An antibody meeting this site on a YHS domain-containing protein from Planctomycetia faces a mixed surface. Glutamates and lysines lie among methionine, isoleucine, leucine and cysteine, spread over loops, helices and a short strand. Burying the oily groups is favorable, but stripping water from the charged ones is costly unless they find a partner.

Target sequence: MLLLTATITGCGETDQTTTAPSVTAPVEATPMSFANSECPIMGGEPTEELTAEYDGKTIGFCCEGCPEKWAALSDEEKAEKFEEVKE

Starting antibody Fv: VH: EVQLVESGGGLVQPGGSLKLSCAASGFTISNVRIHWVRQASGKGLEWVGRIRYQRRNYATAYAASMRGRLTISRDDSKNTAFLQMNSLKSDDTAMYYCVIEIRGFNEQWGQGTLVTVSS VL: DIVMTQSPLSLSVTPGEPASISCRSSQSVLDFAVINFLEWYLQKPGQSPQPLIYLADYRLSGVPDRFSGSGSGTDFTLKIIRVEAEDAGTYYCMQVYKGPYTFGQGTRLEIK

The two are predicted to dock like this:
Amino acid sequence: MLLLTATITGCGETDQTTTAPSVTAPVEATPMSFANSECPIMGGEPTEELTAEYDGKTIGFCCEGCPEKWAALSDEEKAEKFEEVKE
Amino acid sequence: EVQLVESGGGLVQPGGSLKLSCAASGFTISNVRIHWVRQASGKGLEWVGRIRYQRRNYATAYAASMRGRLTISRDDSKNTAFLQMNSLKSDDTAMYYCVIEIRGFNEQWGQGTLVTVSS
Amino acid sequence: DIVMTQSPLSLSVTPGEPASISCRSSQSVLDFAVINFLEWYLQKPGQSPQPLIYLADYRLSGVPDRFSGSGSGTDFTLKIIRVEAEDAGTYYCMQVYKGPYTFGQGTRLEIK
Repeated sequence: MLLLTATITGCGETDQTTTAPSVTAPVEATPMSFANSECPIMGGEPTEELTAEYDGKTIGFCCEGCPEKWAALSDEEKAEKFEEVKE
Repeated sequence: EVQLVESGGGLVQPGGSLKLSCAASGFTISNVRIHWVRQASGKGLEWVGRIRYQRRNYATAYAASMRGRLTISRDDSKNTAFLQMNSLKSDDTAMYYCVIEIRGFNEQWGQGTLVTVSS
Repeated sequence: DIVMTQSPLSLSVTPGEPASISCRSSQSVLDFAVINFLEWYLQKPGQSPQPLIYLADYRLSGVPDRFSGSGSGTDFTLKIIRVEAEDAGTYYCMQVYKGPYTFGQGTRLEIK
């Protein structure tokens, strides 16, 4: 009496040789550095999720409404607000 | 989960003093402004004062009616803010709320601690 | 001090109907013609206040879209398109432009 064994195994082999190094080219999880110590709109702590570029610098904002208000300021108004909060 | 728990309220006589505490958990307060707001029973909200953080030299501001009788302080190593109240009067009877500005507005409020000033 | 004046002070609304609450400031709370430092809070019975709107018209995450804020300078409005039973409570506006910060007197919203 024969038992039928149907084994569909992917005996495969693997290949395991990767010549690519698993690179750990540095995964930069570096905290973002802001040019400002406080959000220029509401004065709260800047967050990495909410940013804009200004004069070659990264500006951080504290709230979702803040980038929109910043964008609506004139260049002169932005300069005035930035002076209040720059590092 | 962010939580604020006020404590130190209770019954005091006019002219007495109390120190309220506001202990935060689930959030580190060291870079945020902290406010105190009060509400007498059946009445509206009244801003009492605010303390900034270390980078702003812990600068404080107070409502005019409270100036000279209150001191707001904080101990960032204990994640706690304080409200010292002196020369208490019967019209200081209220629920006192601690409030943290998360994202720049009064986002997180505690449950309040009741101060009753009665002779 | 900037005085905040709300009207009406009490409002009774049938479920599903709109509600509108006015807040007026004794001085402008508008900075740079762009930034209105005006917030709205709801205090439900027996609870601490909760924020609804900041910058006059920006709704916090988790606040239903039937709430909206509008206005500029000295005149602001909170609207609820279709009031629900859970909206009952006292609504406060607050200016955060110049210290000392100040609240309106509150508007009590009751559901019929």

The structures and effects on binding described here are computed estimates, and none has been measured. Antibody residues carry H: for the heavy chain or L: for the light chain, and target residues have no prefix. Numbering is sequential along each chain. Each trial is compared with the parent, the best design so far.

## Trial 1: Aspartate to glutamate

What does L:D31E do in CDR-L1?

Result: It scores above the starting design and becomes the parent. Both the old aspartate and the new glutamate form a salt bridge with Lys81 on a target helix. The extra methylene may let that pair meet more comfortably, but the pose also shifts, and the contacts alone do not explain the gain.

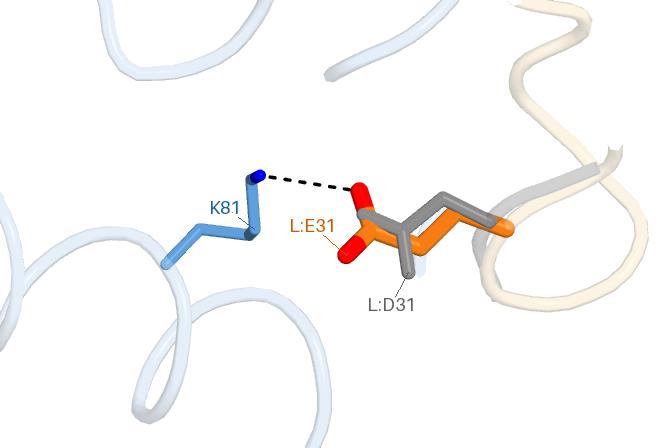
L:D31E beside Lys81, with the old side chain in gray, the new one in orange and the target in blue. Here and below, any dashes link polar atoms that lie close in one sampled model; some don't hold up in repeat predictions, and the text doesn't count them.

## Trial 2: Changes in three loops

How does H:Y53R + H:R103I + L:I35M fare?

Result: The combination is expected to hurt, so the parent stays. In CDR-H2, H:Arg53 replaces the tyrosine's hydrogen bond to Glu38 with a salt bridge and bonds to the Ser37 backbone. In CDR-H3, H:Ile103 only grazes Cys62, where arginine rested. L:Met35 keeps Ile41 and also reaches Lys69 and Lys81, while L:Leu55 loses Gly65. Added contacts do not guarantee a better design, and no single change can be blamed here.

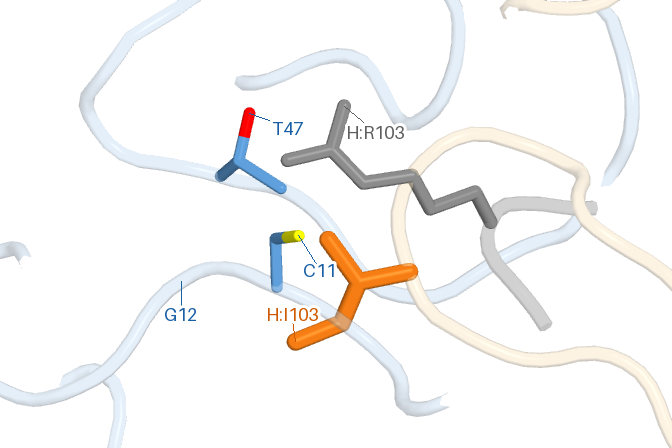
H:R103I near Cys11, Gly12 and Thr47, with the old binder laid onto the new pose.

## Trial 3: Arginine to lysine

Does H:R103K alone make a difference?

Result: It scores level with the parent and is not kept. The side chain stays positive but moves from Cys62 to lie against Glu45. Arginine's contact with Cys62 therefore seems replaceable.

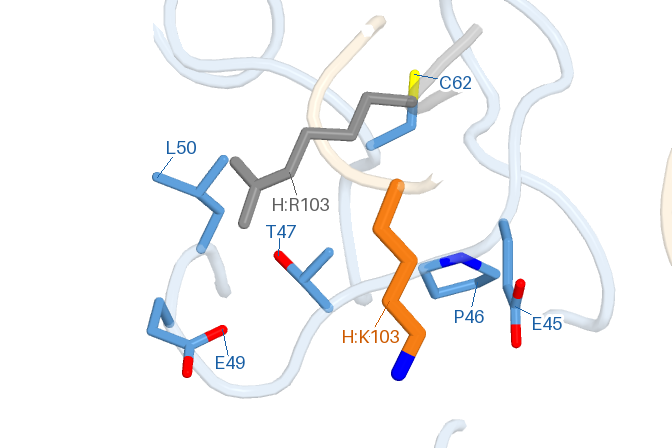
H:R103K among Glu45, Thr47, Glu49 and Cys62.

## Trial 4: Three aromatic positions

What comes of H:Y53Q + L:F32Y + L:Y58S?

Result: No clear change is expected, and the parent stands. L:Tyr32 keeps the phenylalanine's seat against Leu73, Glu77, Glu80 and Lys81, adding a hydrogen bond to Glu80. Meanwhile H:Gln53 loses the hydrogen bond to Glu38, and L:Ser58 gives up the tyrosine's bond to Glu68 and most of its packing. Elsewhere, L:Asp57 gains a salt bridge with Lys69. Gains and losses may be canceling.

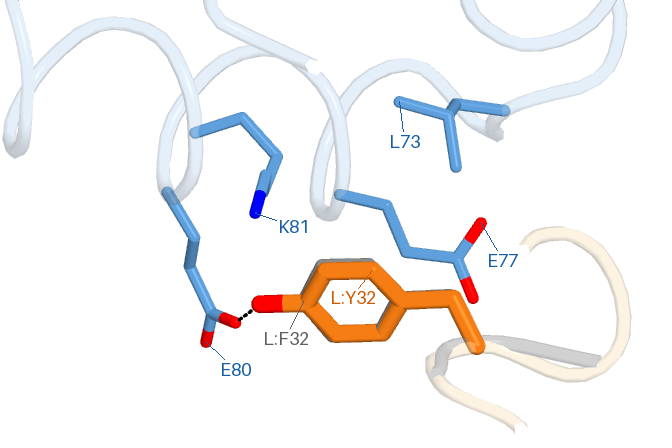
L:F32Y against Leu73, Glu77, Glu80 and Lys81, with the old binder laid onto the new pose.

## Trial 5: Nonpolar side chains

What is the effect of H:N31F + L:I35V + L:L55I?

Result: This design scores far below the parent and is dropped. H:Phe31, like the asparagine, hardly meets Glu45. L:Val35 still touches Ile41 and adds Lys69, while L:Ile55 in CDR-L2 keeps leucine's neighbors Met42, Gly65 and Lys69. L:Tyr54 does lose its hydrogen bond to the Gly65 backbone. Isoleucine branches closer to the main chain and might disturb that neighbor, but the contacts do little to explain so large a fall.

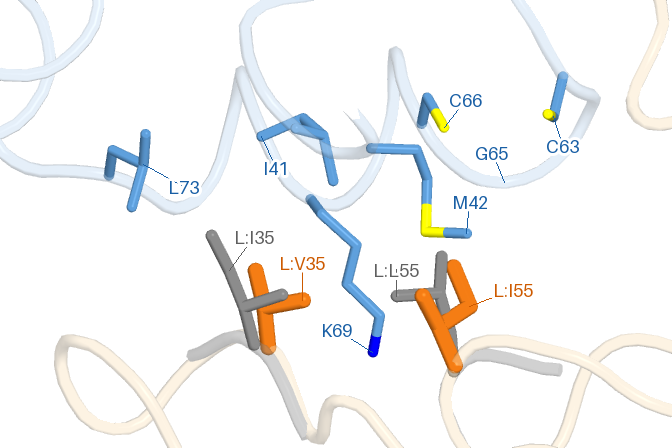
L:L55I and L:I35V around Ile41, Met42, Gly65 and Lys69.

## Trial 6: Tyrosine to histidine

How does H:Y53H compare on its own?

Result: The score is about the same, so the parent is unchanged. Histidine lies against Glu38 and hydrogen-bonds to it as tyrosine did, which suggests that either polar ring can do this job. New hydrogen bonds from H:Asn31 to Glu45 and from H:Arg56 to Ser37 bring no net benefit.

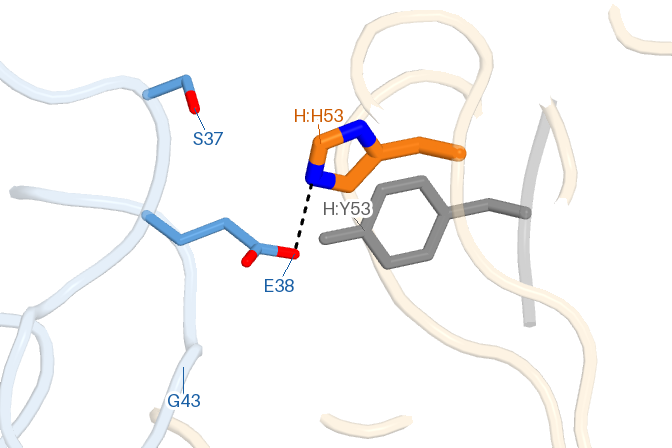
H:Y53H near Ser37, Glu38 and Gly43.

## Trial 7: Three charged positions

Where does H:R55S + H:R56H + L:D57P land?

Result: It scores below the parent and is set aside. H:Ser55 loses arginine's contact with Ser37. H:His56 touches Glu38 and Val85, but the salt bridge to Glu38 is gone. L:Pro57 has no lasting contact, where aspartate skimmed Lys69, and nearby L:Leu55 leaves Gly65 and Lys69. Less positive charge facing an acidic loop is one plausible cause, and proline's restriction of the CDR-L2 backbone is another.

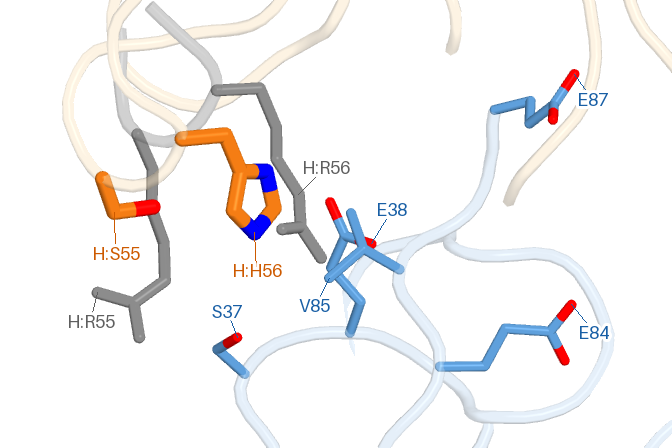
H:R56H and H:R55S near Ser37, Glu38, Val85 and Glu87.

## Trial 8: Rings in and out

What happens with H:R103Y + L:F32L + L:L55F?

Result: The changes are expected to hurt badly and are not carried forward. The antibody adopts a different pose, with H:Tyr103 against Glu49 instead of Cys62. L:Leu32 holds Leu73 and Lys81 but loses Glu77 and Glu80. L:Phe55 adds Ile41, Cys63 and Cys66 to leucine's contacts. Its bulk may force the rearrangement, though the other changes could also be responsible.

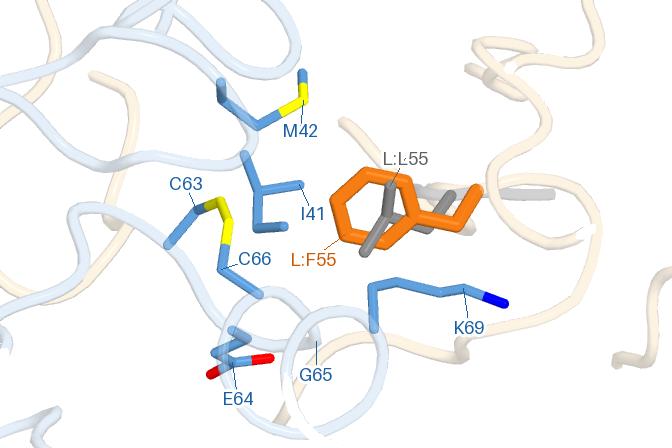
L:L55F among Ile41, Met42, Cys63, Gly65, Cys66 and Lys69, with the old binder laid onto the new pose.

## Trial 9: Smaller side chains

What does H:R33V + H:R55N + L:Y54S do?

Result: The design scores below the parent, which remains in place. H:Val33 in CDR-H1 cannot make arginine's hydrogen bond to the Met42 backbone, and H:Asn55 lets go of Ser37. At a framework position, L:Ser54 merely brushes Met42, whereas tyrosine lay on Cys63 and bonded to the backbone of Glu64 and Gly65. Exposed backbone needs polar partners within reach, and these shorter residues probably fall short.

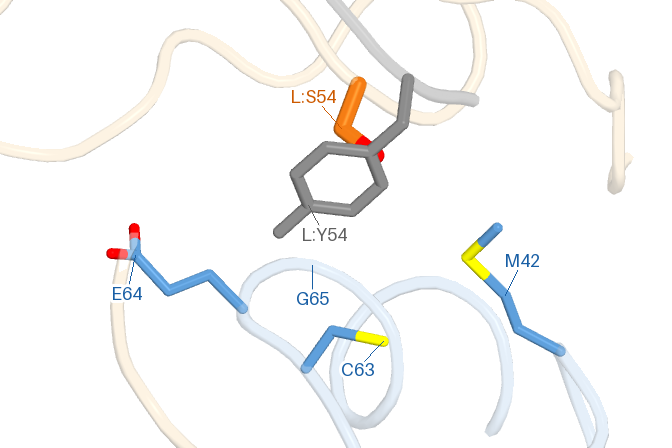
L:Y54S beside Met42, Cys63, Glu64 and Gly65.

## Trial 10: Redistributing polarity

How does H:R33L + H:R103M + L:F32N compare?

Result: These changes are expected to hurt and are discarded. H:Leu33 loses the bond to the Met42 backbone, and H:Met103 moves from Cys62 to Glu45. L:Asn32 hydrogen-bonds to Glu77 and Lys81 but covers less of the helix, while L:Val34 stops packing against Lys69 and Leu73. Exposed hydrogen bonds compete with water, so they may be poor payment for a ring's broad contact.

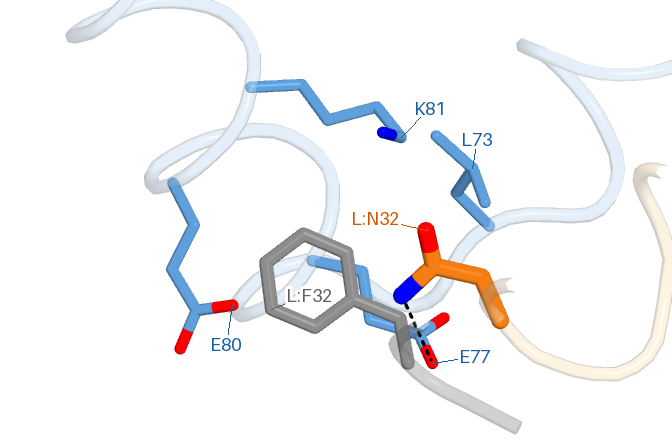
L:F32N facing Leu73, Glu77, Glu80 and Lys81.

## Trial 11: A hydroxyl in CDR-H3

Does H:F105Y change the picture?

Result: It ties with the parent and is not adopted. Phenylalanine rests on Met42, whereas tyrosine only grazes Met42 and Cys63. The hydroxyl gains no hydrogen bond to the target, and the looser contact carries no evident cost.

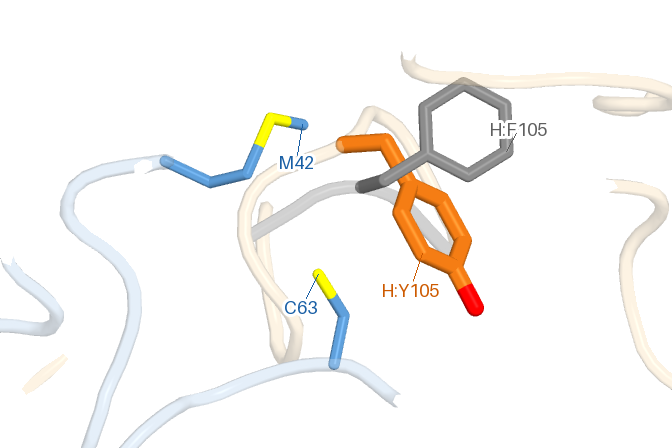
H:F105Y next to Met42 and Cys63.

## Trial 12: Histidine, serine and tyrosine

What comes of H:Y53H + H:R103S + L:F37Y?

Result: This design scores above the parent and takes its place. The pose is different, although H:His53 retains the packing and hydrogen bond at Glu38. H:Ser103 only skims Glu45 and Cys62. In CDR-L1, L:Tyr37 trades phenylalanine's contact with Met42 for hydrogen bonds to the Ile41 backbone and Lys81, linking a target loop to a helix.

That link is an attractive explanation, and the small serine may give CDR-H3 room to settle. Histidine alone was neutral, but neither of the other changes is tested alone, so the credit belongs to the set.

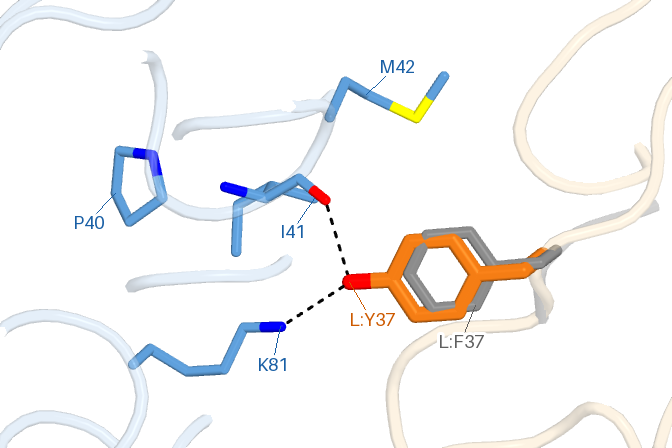
L:F37Y near Pro40, Ile41, Met42 and Lys81.

## Trial 13: A charge in CDR-H3

What is the effect of H:I102K?

Result: It is expected neither to help nor to hurt, and the parent stays. Neither isoleucine nor lysine makes lasting contact with the target, so the added charge seems to find no partner there. L:Tyr54 and L:Leu55 shift toward Gly65 with no net effect.

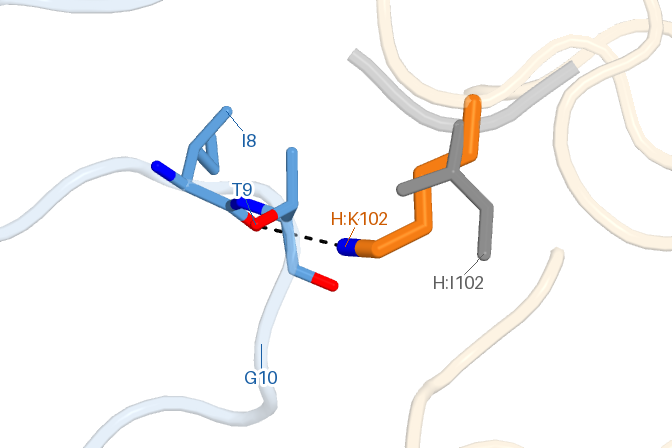
H:I102K with Ile8, Thr9 and Gly10.

## Trial 14: Lysine, methionine and phenylalanine

How does H:H53K + L:Y37M + L:E39F fare?

Result: It scores far below the parent and is left behind. H:Lys53 loses the hydrogen bond to Glu38 but bonds to the Ser37 backbone and forms a salt bridge with Glu45. L:Phe39 rests on Met42, which glutamate hardly reached. L:Met37 loses the tyrosine's bonds to Ile41 and Lys81, and L:Glu31 no longer packs against Lys81. The fall fits an important role for L:Tyr37, though the accompanying changes prevent a firm conclusion.

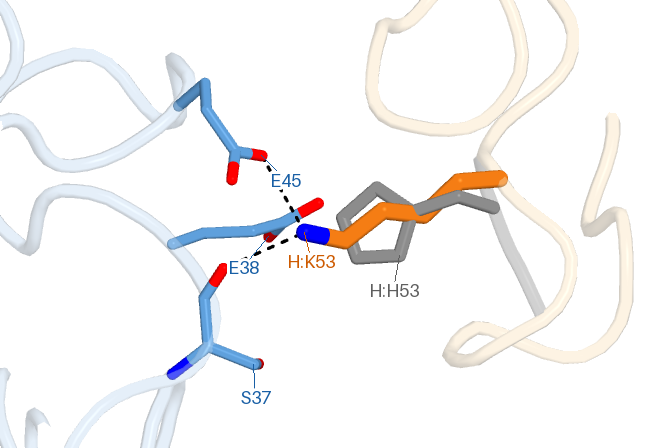
H:H53K near Ser37, Glu38 and Glu45.

## Trial 15: Glutamate to aspartate

What does H:E101D do?

Result: The score holds about even, so the change is not kept. Neither acid in this CDR-H3 position engages the target steadily, which probably explains why its length matters little.

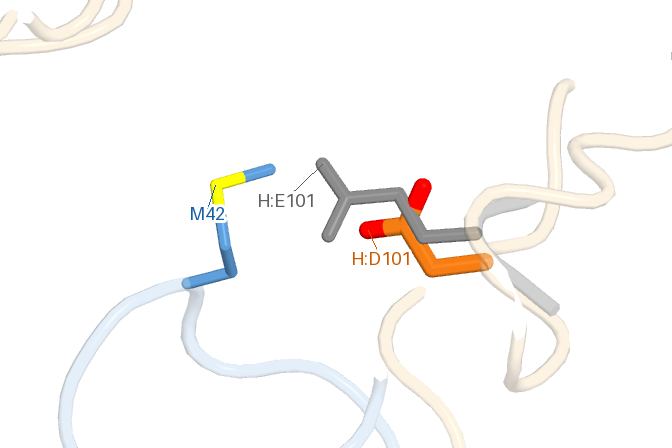
H:E101D with Met42.

## What the predictions favor

The best design comes from trial 12 and carries L:D31E + H:Y53H + H:R103S + L:F37Y. It scores far above the start, and its interface is predicted with confidence.

Final design: VH: EVQLVESGGGLVQPGGSLKLSCAASGFTISNVRIHWVRQASGKGLEWVGRIRHQRRNYATAYAASMRGRLTISRDDSKNTAFLQMNSLKSDDTAMYYCVIEISGFNEQWGQGTLVTVSS VL: DIVMTQSPLSLSVTPGEPASISCRSSQSVLEFAVINYLEWYLQKPGQSPQPLIYLADYRLSGVPDRFSGSGSGTDFTLKIIRVEAEDAGTYYCMQVYKGPYTFGQGTRLEIK

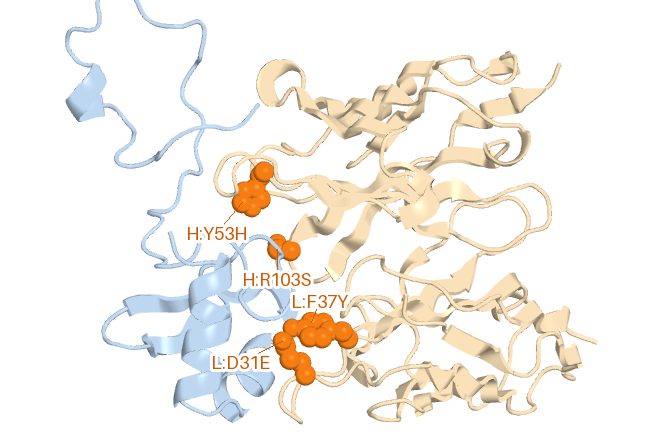
The whole final complex, with the target in pale blue, the binder in pale orange and side chains that differ from the start as orange spheres.

On the target's helices, the predictions favor polar partners for Lys81 alongside broad packing. Glutamate at L:31 forms the salt bridge and is the only change shown to help alone, despite ending up near the like charge of Glu84. Tyrosine at L:37 joins Lys81 to the Ile41 backbone. An aromatic ring at L:32 covers Leu73 and the long side chains around it.

At the target's Ser37 and Glu38, the predictions favor arginines and a hydrogen-bonding ring. H:Arg33 and H:Arg52 pair with Glu38, while H:Arg55 and H:Arg56 span Ser37 and the target's tail. Histidine or tyrosine suits H:53.

Around Met42 and the Cys62 to Glu64 strand, the favored design uses leucine at L:55, tyrosine at L:54 and backbone pairing by H:Gly104, with a small serine at H:103.

The predictions argue against nonpolar residues at H:33, extra positive charge at H:53, smaller side chains at L:32, and replacing L:Leu55, L:Tyr54 or L:Tyr37. These warnings all come from combined changes, so each is tentative. Overall, the modelled site favors residues that fit its shape and satisfy its polar groups, and extra contacts alone are a poor guide.